# An antibody Fv against a TerB family protein

The starting design is an antibody Fv modelled across helices and loops of a TerB family tellurite resistance protein from Flavobacteriaceae. All structures and binding outcomes here are computed predictions, not measurements.

Target sequence: MENTALNTTLFENLGKVFYAIANADRNLHENEIARLKAEIEKYWKPIFAEAPYSMAYYIWHAFERCRSNKLAADKAFEEFALYFEQEPGPFTAEIRQLILDTANAIAAAYADKNKSELILLAKLQLLLK

Starting design: VH: QVQLVQSGAEVKKPGASVKVSCKASGYSYIFNLIHWVRQAPGQGLEWIGKINLESGKAHFNQKFEDRATLTVDRSTSTVYMELSSLRSEDTAVYYCAKQSLNSLGYWGQGTTVTVSS VL: DIQMTQSPSSLSASVGDRVTITCRTSGNVDIYLAWYQQKPGKAPKLLIYNVKRLRDAVPSRFSGSGSGTDYTLTISSLQPEDFATYYCQHSGELPWTFGGGTKVEIK

The two are predicted to dock like this:
């Protein structure tokens, strides 16, 4: 239970940061959502295949909560940043790199990265480094 | 920092069993899988199986399924690999390794098991 | 089981040479391909994961590429510390399997 709760909190916060990137210009596109789904299936899901929970469920639950509440991208990012600073244990170098790769993939899914997305990606890289 | 420390070298006779320990420290909360890989002298790497440190659920290479046992002591974060009905071809260095994403990011120092008549 | 065929099994090279090692798989392993370096008497060390991602502290002279069933490890300028045996490994399905290894020796 405790390890499961720790892991699900990680995935909820991944939902927040990926929402922040996708909503950076206040315009959340279908292509960014589709790209996030592909990234989860290919790079994230196999890592946690033996978990007694669905990591994708927790990512999407938090993402959809942010979307339905129209949470500002900066606020969603701030919530992720607070979690990262309070609970750095789950964030191995490999996990931090995978988060950055996923965020970049989302930002590139709808046209080239725009200025709002580049600012948040730079903040994310500084935070995780 | 993740560290894996294995038990010392073993010399066994054919037909015996060997039990190798692997103590994990500095452990990441989100990758709770320990794998076992062996290497016979002058040979390549062979995957034996893996175990989840939380659930104790194990998976084995079919080659070893009837002779290998993986167990965990959660209180000490120690994994045990037991190989029974030993043969001379089981002579190898046995490594435990911790999964990092879909790869083996951290390795124990290895345990030499020698099976000789 | 997915079979991993590494080529060459050994090679001789000089410091500064560009070295290329290939790994062919019997089934599509997609992005689930890693490369390890092993020196005599030591455990393998993960160099590259997810085909092309360098592990932290791995020098940039190492690179990985490929897709499907054909993968490559490249060392752009061989250094004295790079003389070792290199293994590819897939994690696309169970069991995980390794290539037979490529020994890189001093010419």

Binder residues are marked HC (heavy chain) or LC (light chain), and unmarked residues belong to the target. Numbering is sequential along each chain and follows no antibody scheme.

HC I30, HC F31 and HC L101 cover a hydrophobic patch formed by I47, F48, P90 and I95. Salt bridges surround it, joining HC K50 to E50, LC D30 to K42, LC R53 to D101 and LC R55 to E94. Each candidate is built from and compared with the reference, the best design so far, which at first is the starting design.

## CDR-H2, CDR-H3 and the light-chain contacts

Candidate 1 is HC E54→D + LC Y49→F. The glutamate only grazes N3, while the framework tyrosine rests against E94. As I read the prediction, the pair is a large loss for binding. No reliable pose emerges. The shorter acid or the missing hydroxyl beside E94 could be responsible, but the effects cannot be separated.

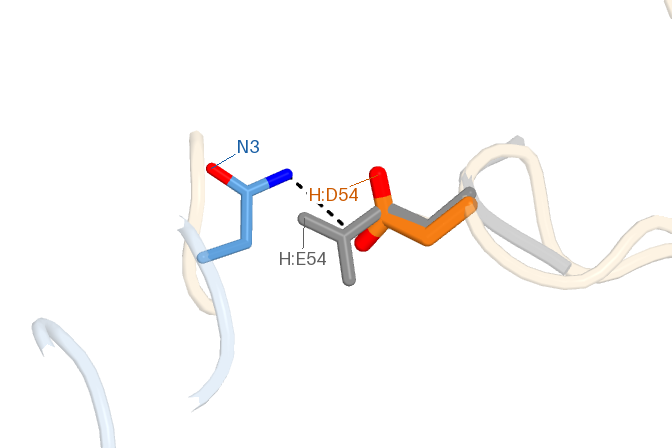
HC E54→D beside target N3, with the old side chain in gray, the new one in orange and the target in blue. Dashes in these pictures mark polar contacts in a single prediction; some don't hold up in repeat predictions, and the text doesn't count them.

Candidate 2, HC N102→W, replaces an asparagine that lightly brushes P46 and I47. What the edit does, basically, is cut predicted binding sharply. The Fv has no dependable placement, perhaps because an indole is too bulky for this part of CDR-H3 or because the loop relies on the asparagine for its shape.

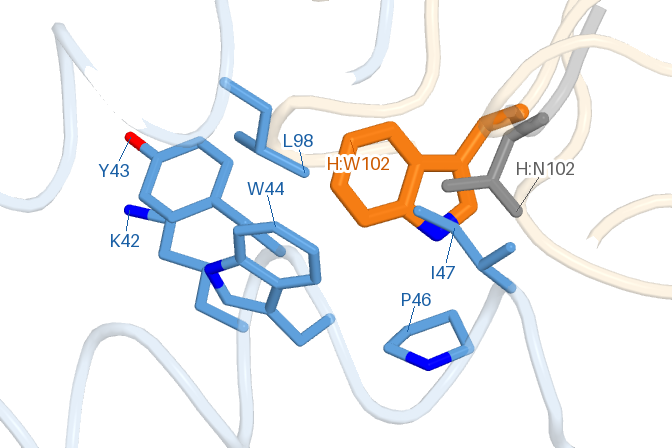
HC N102→W with target K42, Y43, W44, P46, I47 and L98.

Candidate 3, LC R53→S, changes the arginine that lies along Q97 and pairs with D101. Set against the reference, its predicted binding is far inferior. The complex becomes too uncertain to assign contacts. Serine has neither the reach nor the charge to bridge to D101, which likely explains the result.

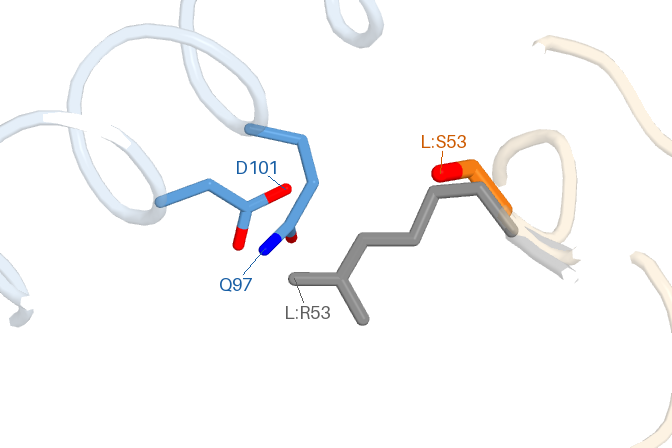
LC R53→S with target Q97 and D101.

Candidate 4 is HC N102→S + LC I31→S. The asparagine skims P46 and I47, and the isoleucine leans on K42 and Y43. The way I see it, this is a heavy loss for modelled binding. No clear pose remains. Serine offers Y43 much less nonpolar surface, though the CDR-H3 edit may matter as much.

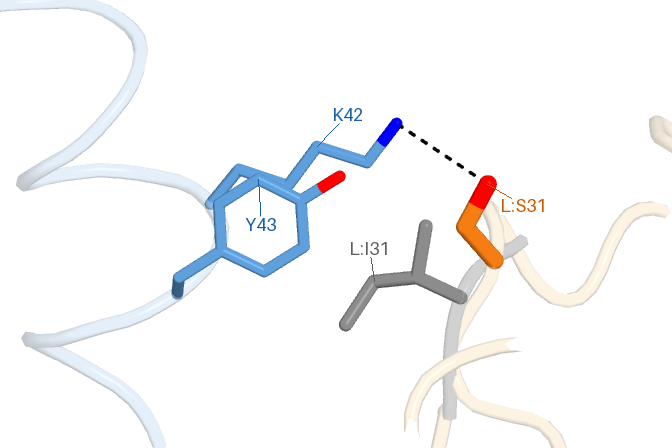
LC I31→S with target K42 and Y43.

## CDR-H1 and the surrounding loops

Candidate 5 is HC Y29→H + HC L101→F. The tyrosine touches L6 and G89, and the leucine sits among I47, E94 and I95. What the pair does is greatly reduce expected binding. The new side chains cannot be placed with confidence. A rigid ring may fit poorly in the leucine's space, but the histidine could also contribute.

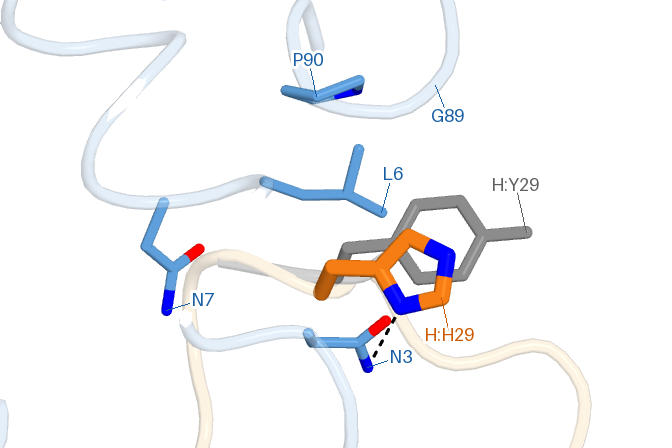
HC Y29→H with target N3, L6, N7, G89 and P90.

Candidate 6, HC E54→K + HC L101→R, reverses the charge near N3 and replaces the same leucine against I47, E94 and I95. Compared with the reference, its computed binding is much worse. There is no trustworthy pose. Although E94 is acidic, burying arginine beside I47 and I95 is plausibly costly. The lysine's share is unknown.

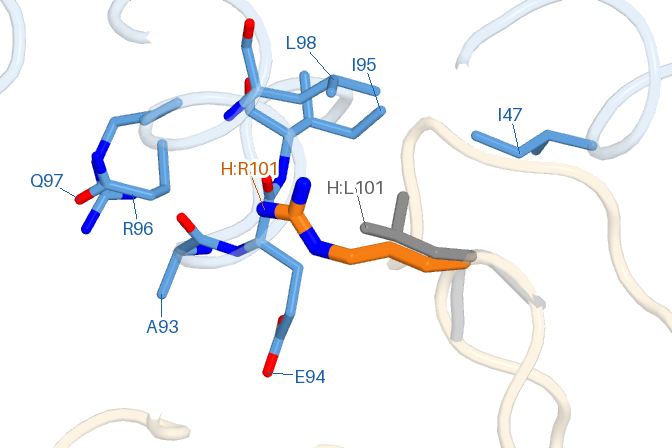
HC L101→R, laid onto the reference's pose, with target I47, E94, I95 and L98.

Candidate 7 is HC S28→N + LC Y32→W. The serine just reaches G89 and T92, while the tyrosine hydrogen-bonds to the K42 backbone and rests on P46. I read the pair as a major loss for predicted binding. The docking is unresolved. Tryptophan adds bulk and drops the hydroxyl, but neither edit can be singled out.

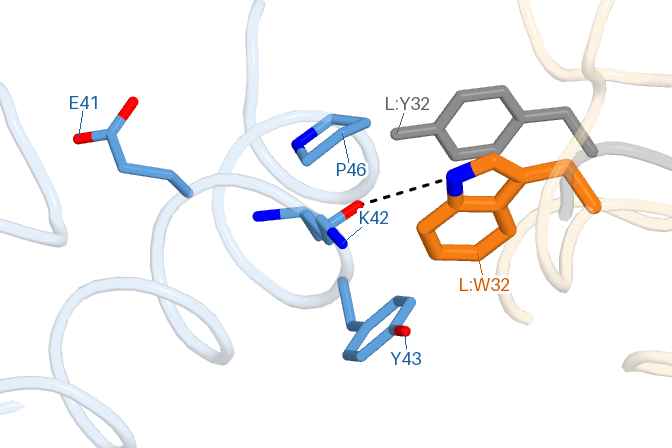
LC Y32→W with target E41, K42, Y43 and P46.

## CDR-H1 at the hydrophobic patch

Candidate 8, HC I30→V, is still built on the starting design and trims a side chain touching F48, P90 and I95. Basically, the edit leaves predicted binding about as it was, and it is not kept. Valine holds F48 and P90 but lets go of I95, suggesting that this position need not reach that far.

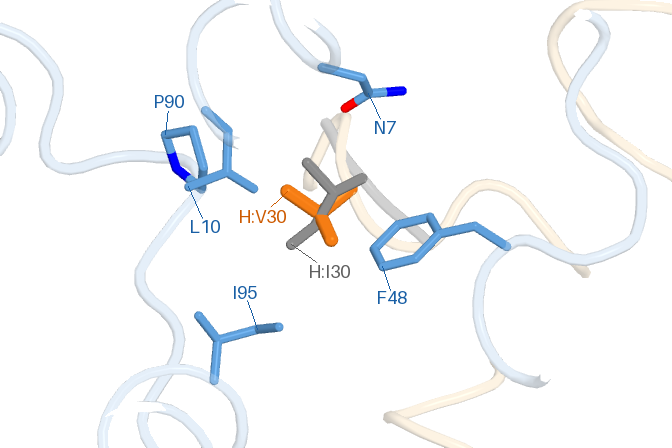
HC I30→V with target N7, L10, F48, P90 and I95.

Candidate 9, HC F31→I, replaces a ring lying against I47, F48 and I95. Set against the reference, its modelled binding is superior, and it becomes the new reference. Isoleucine keeps I47 and F48 and gives up I95. The contacts alone do not explain the gain, though a smaller aliphatic group may settle more easily here.

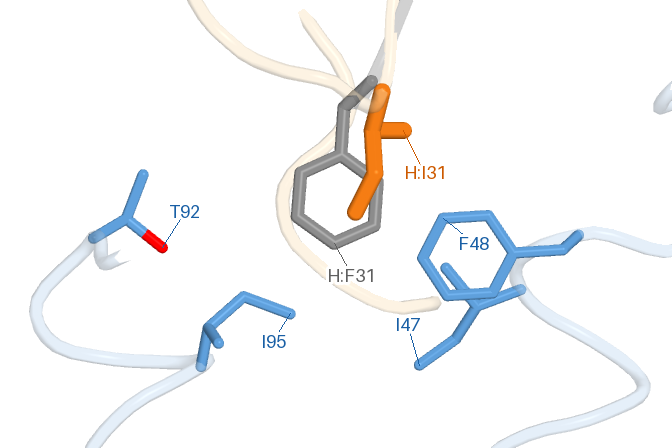
HC F31→I with target I47, F48, T92 and I95.

Candidate 10 is HC I30→T. In the new reference, this isoleucine touches N7, L10, F48, P90 and I95. The way I see it, the edit is a non-event for predicted binding, so the reference stands. Threonine retains F48 and P90, and HC E54 comes to rest on N3. The site seems to tolerate a small branched residue, even a polar one.

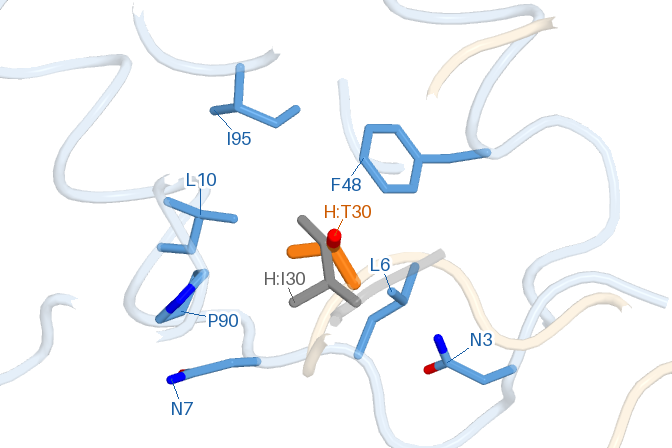
HC I30→T with target N7, L10, F48, P90 and I95.

Candidate 11, HC I30→M + LC N50→G, changes that same isoleucine and an asparagine in marginal contact with Y43. What the pair does is lower computed binding steeply. No convincing pose is found. The longer methionine might crowd the patch, or glycine might loosen CDR-L2.

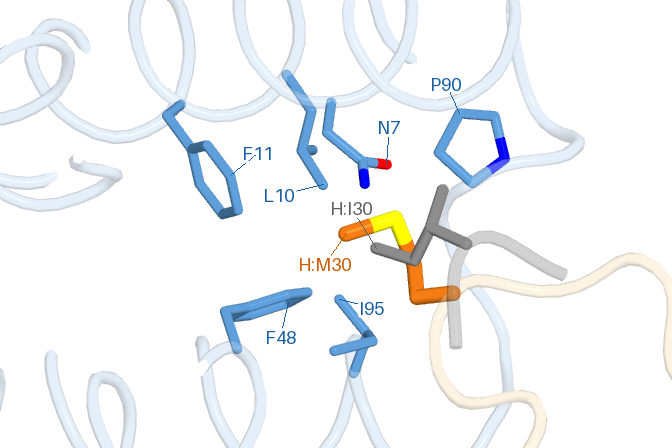
HC I30→M with target N7, L10, F11, F48, P90 and I95.

Candidate 12 is HC I30→L + HC L101→A. The isoleucine has the same partners, and the CDR-H3 leucine now meets I47, E94, I95 and L98. Next to the reference, its expected binding is far poorer. Its contacts cannot be read reliably. Alanine probably leaves a hollow, although the changed branching at HC position 30 may also count.

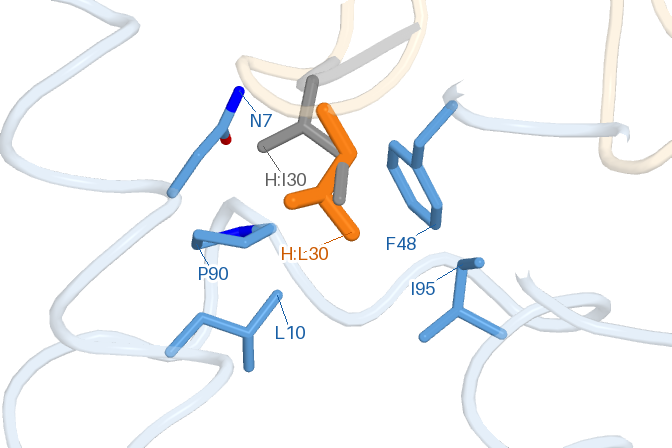
HC I30→L with target N7, L10, F48, P90 and I95.

Candidate 13 is HC Y29→T + HC I30→P. Here the tyrosine rests on T92, and the isoleucine on N7, L10, F48, P90 and I95. As I see it, the pair is a gain for predicted binding, and both edits join the reference. Threonine keeps T92. Proline holds the hydrophobic partners and makes a hydrogen bond from its backbone to N7. HC E54 also meets N3, and HC S100 hydrogen-bonds to E94. Proline may fix the loop in a suitable shape, but the credit belongs to the pair.

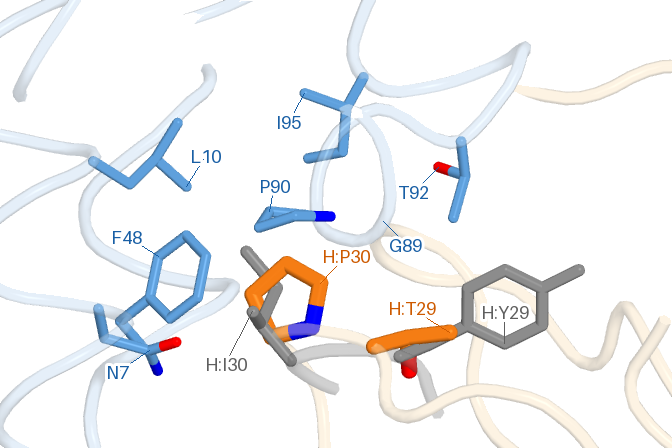
HC Y29→T + HC I30→P with target N7, L10, F48, P90, T92 and I95.

## The polar rim and CDR-H3

Candidate 14, HC L33→N, replaces a leucine that scarcely reaches E50. What the edit does, basically, is boost modelled binding, and it is carried forward. Asparagine hydrogen-bonds to E50, and HC N52 closes against the same glutamate. HC E54 trades N3 for contact with P52 and a hydrogen bond to T4, while HC L101 loses L98 and LC I31 loses K42. An amide probably suits the carboxylate better than a hydrocarbon does.

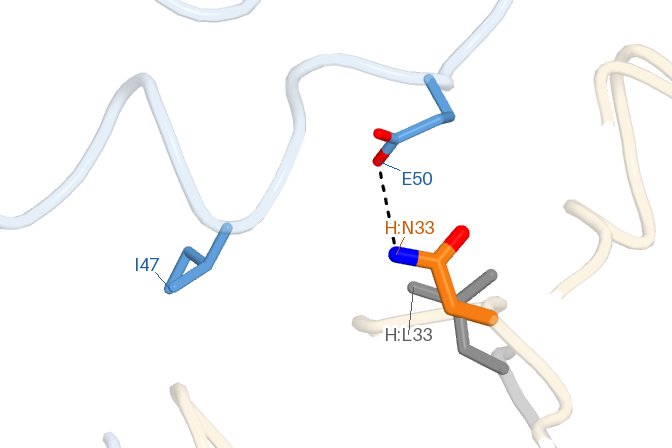
HC L33→N with target I47 and E50.

Candidate 15, LC Y32→N, changes the tyrosine that hydrogen-bonds to the K42 backbone. Set against the reference, its predicted binding is practically indistinguishable, and the edit is not adopted. Asparagine makes no lasting contact with the target, so that bond appears dispensable in this design.

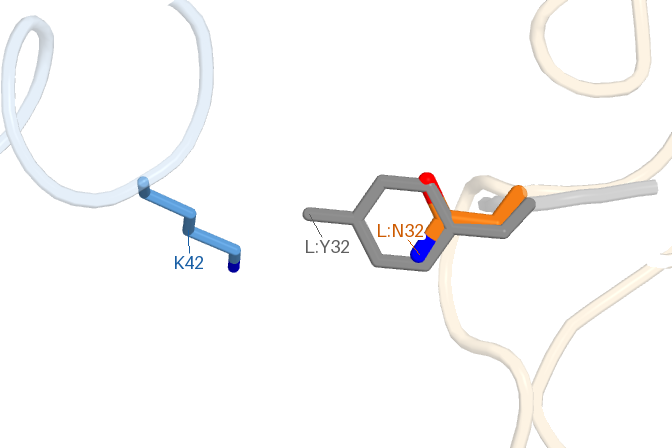
LC Y32→N with target K42.

Candidate 16, HC L101→N, replaces a leucine whose steady partner is now E94. To my eye, this is a severe loss for computed binding. The Fv no longer finds a well-defined position. The E94 contact alone hardly explains this. Since asparagine is similar in size, the site likely needs leucine's nonpolar character near I47 and I95.

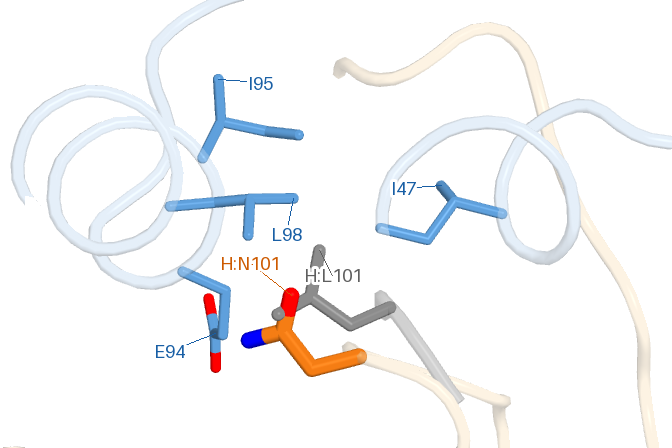
HC L101→N with target I47, E94, I95 and L98.

Candidate 17, LC D56→E, lengthens an acid that only skirts A93. What the edit does is leave expected binding much as it was, and the reference stays. Glutamate settles against A93, but this small peripheral contact apparently adds little.

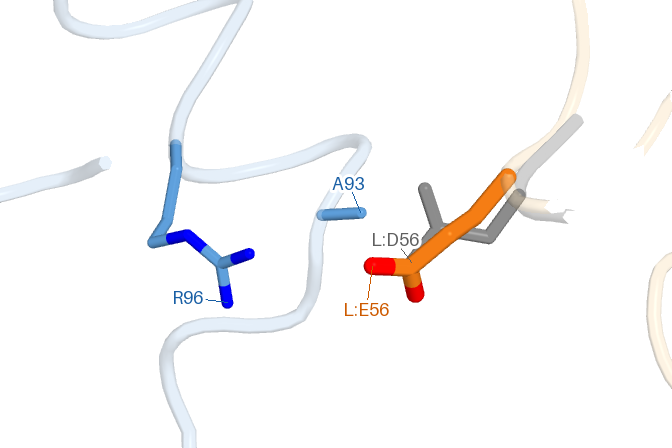
LC D56→E with target A93 and R96.

## The whole interface

The best design is candidate 14, carrying HC Y29→T + HC I30→P + HC F31→I + HC L33→N. Its predicted binding is far better than the starting design's, and its interface is modelled with confidence.

Final design: VH: QVQLVQSGAEVKKPGASVKVSCKASGYSTPINNIHWVRQAPGQGLEWIGKINLESGKAHFNQKFEDRATLTVDRSTSTVYMELSSLRSEDTAVYYCAKQSLNSLGYWGQGTTVTVSS VL: DIQMTQSPSSLSASVGDRVTITCRTSGNVDIYLAWYQQKPGKAPKLLIYNVKRLRDAVPSRFSGSGSGTDYTLTISSLQPEDFATYYCQHSGELPWTFGGGTKVEIK

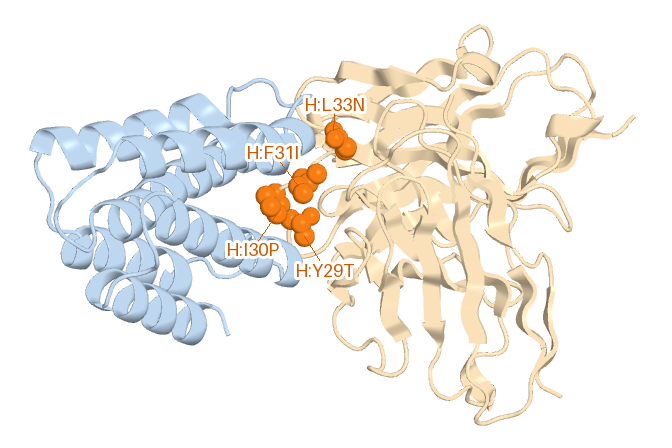
The final complex, with the target in pale blue, the binder in pale orange and side chains that differ from the start as orange spheres.

The predictions favor compact CDR-H1 side chains on the hydrophobic patch: HC I31 against I47 and F48, and HC P30, together with HC T29, across L10, F48, P90, T92 and I95. They favor polar partners around E50, where HC N33 joins HC K50 and HC H59. They also favor keeping nonpolar HC L101 and the long, positive LC R53 opposite D101. The salt bridges from LC D30 and LC R55 persist but are untested.

The clearest things to avoid are a polar residue in place of HC L101, a short neutral one for LC R53 and a bulky ring for HC N102. Aromatic, charged and very small replacements for HC L101 also fare badly, though each comes with another edit. The LC Y32 hydrogen bond and extra reach toward A93 make little predicted difference.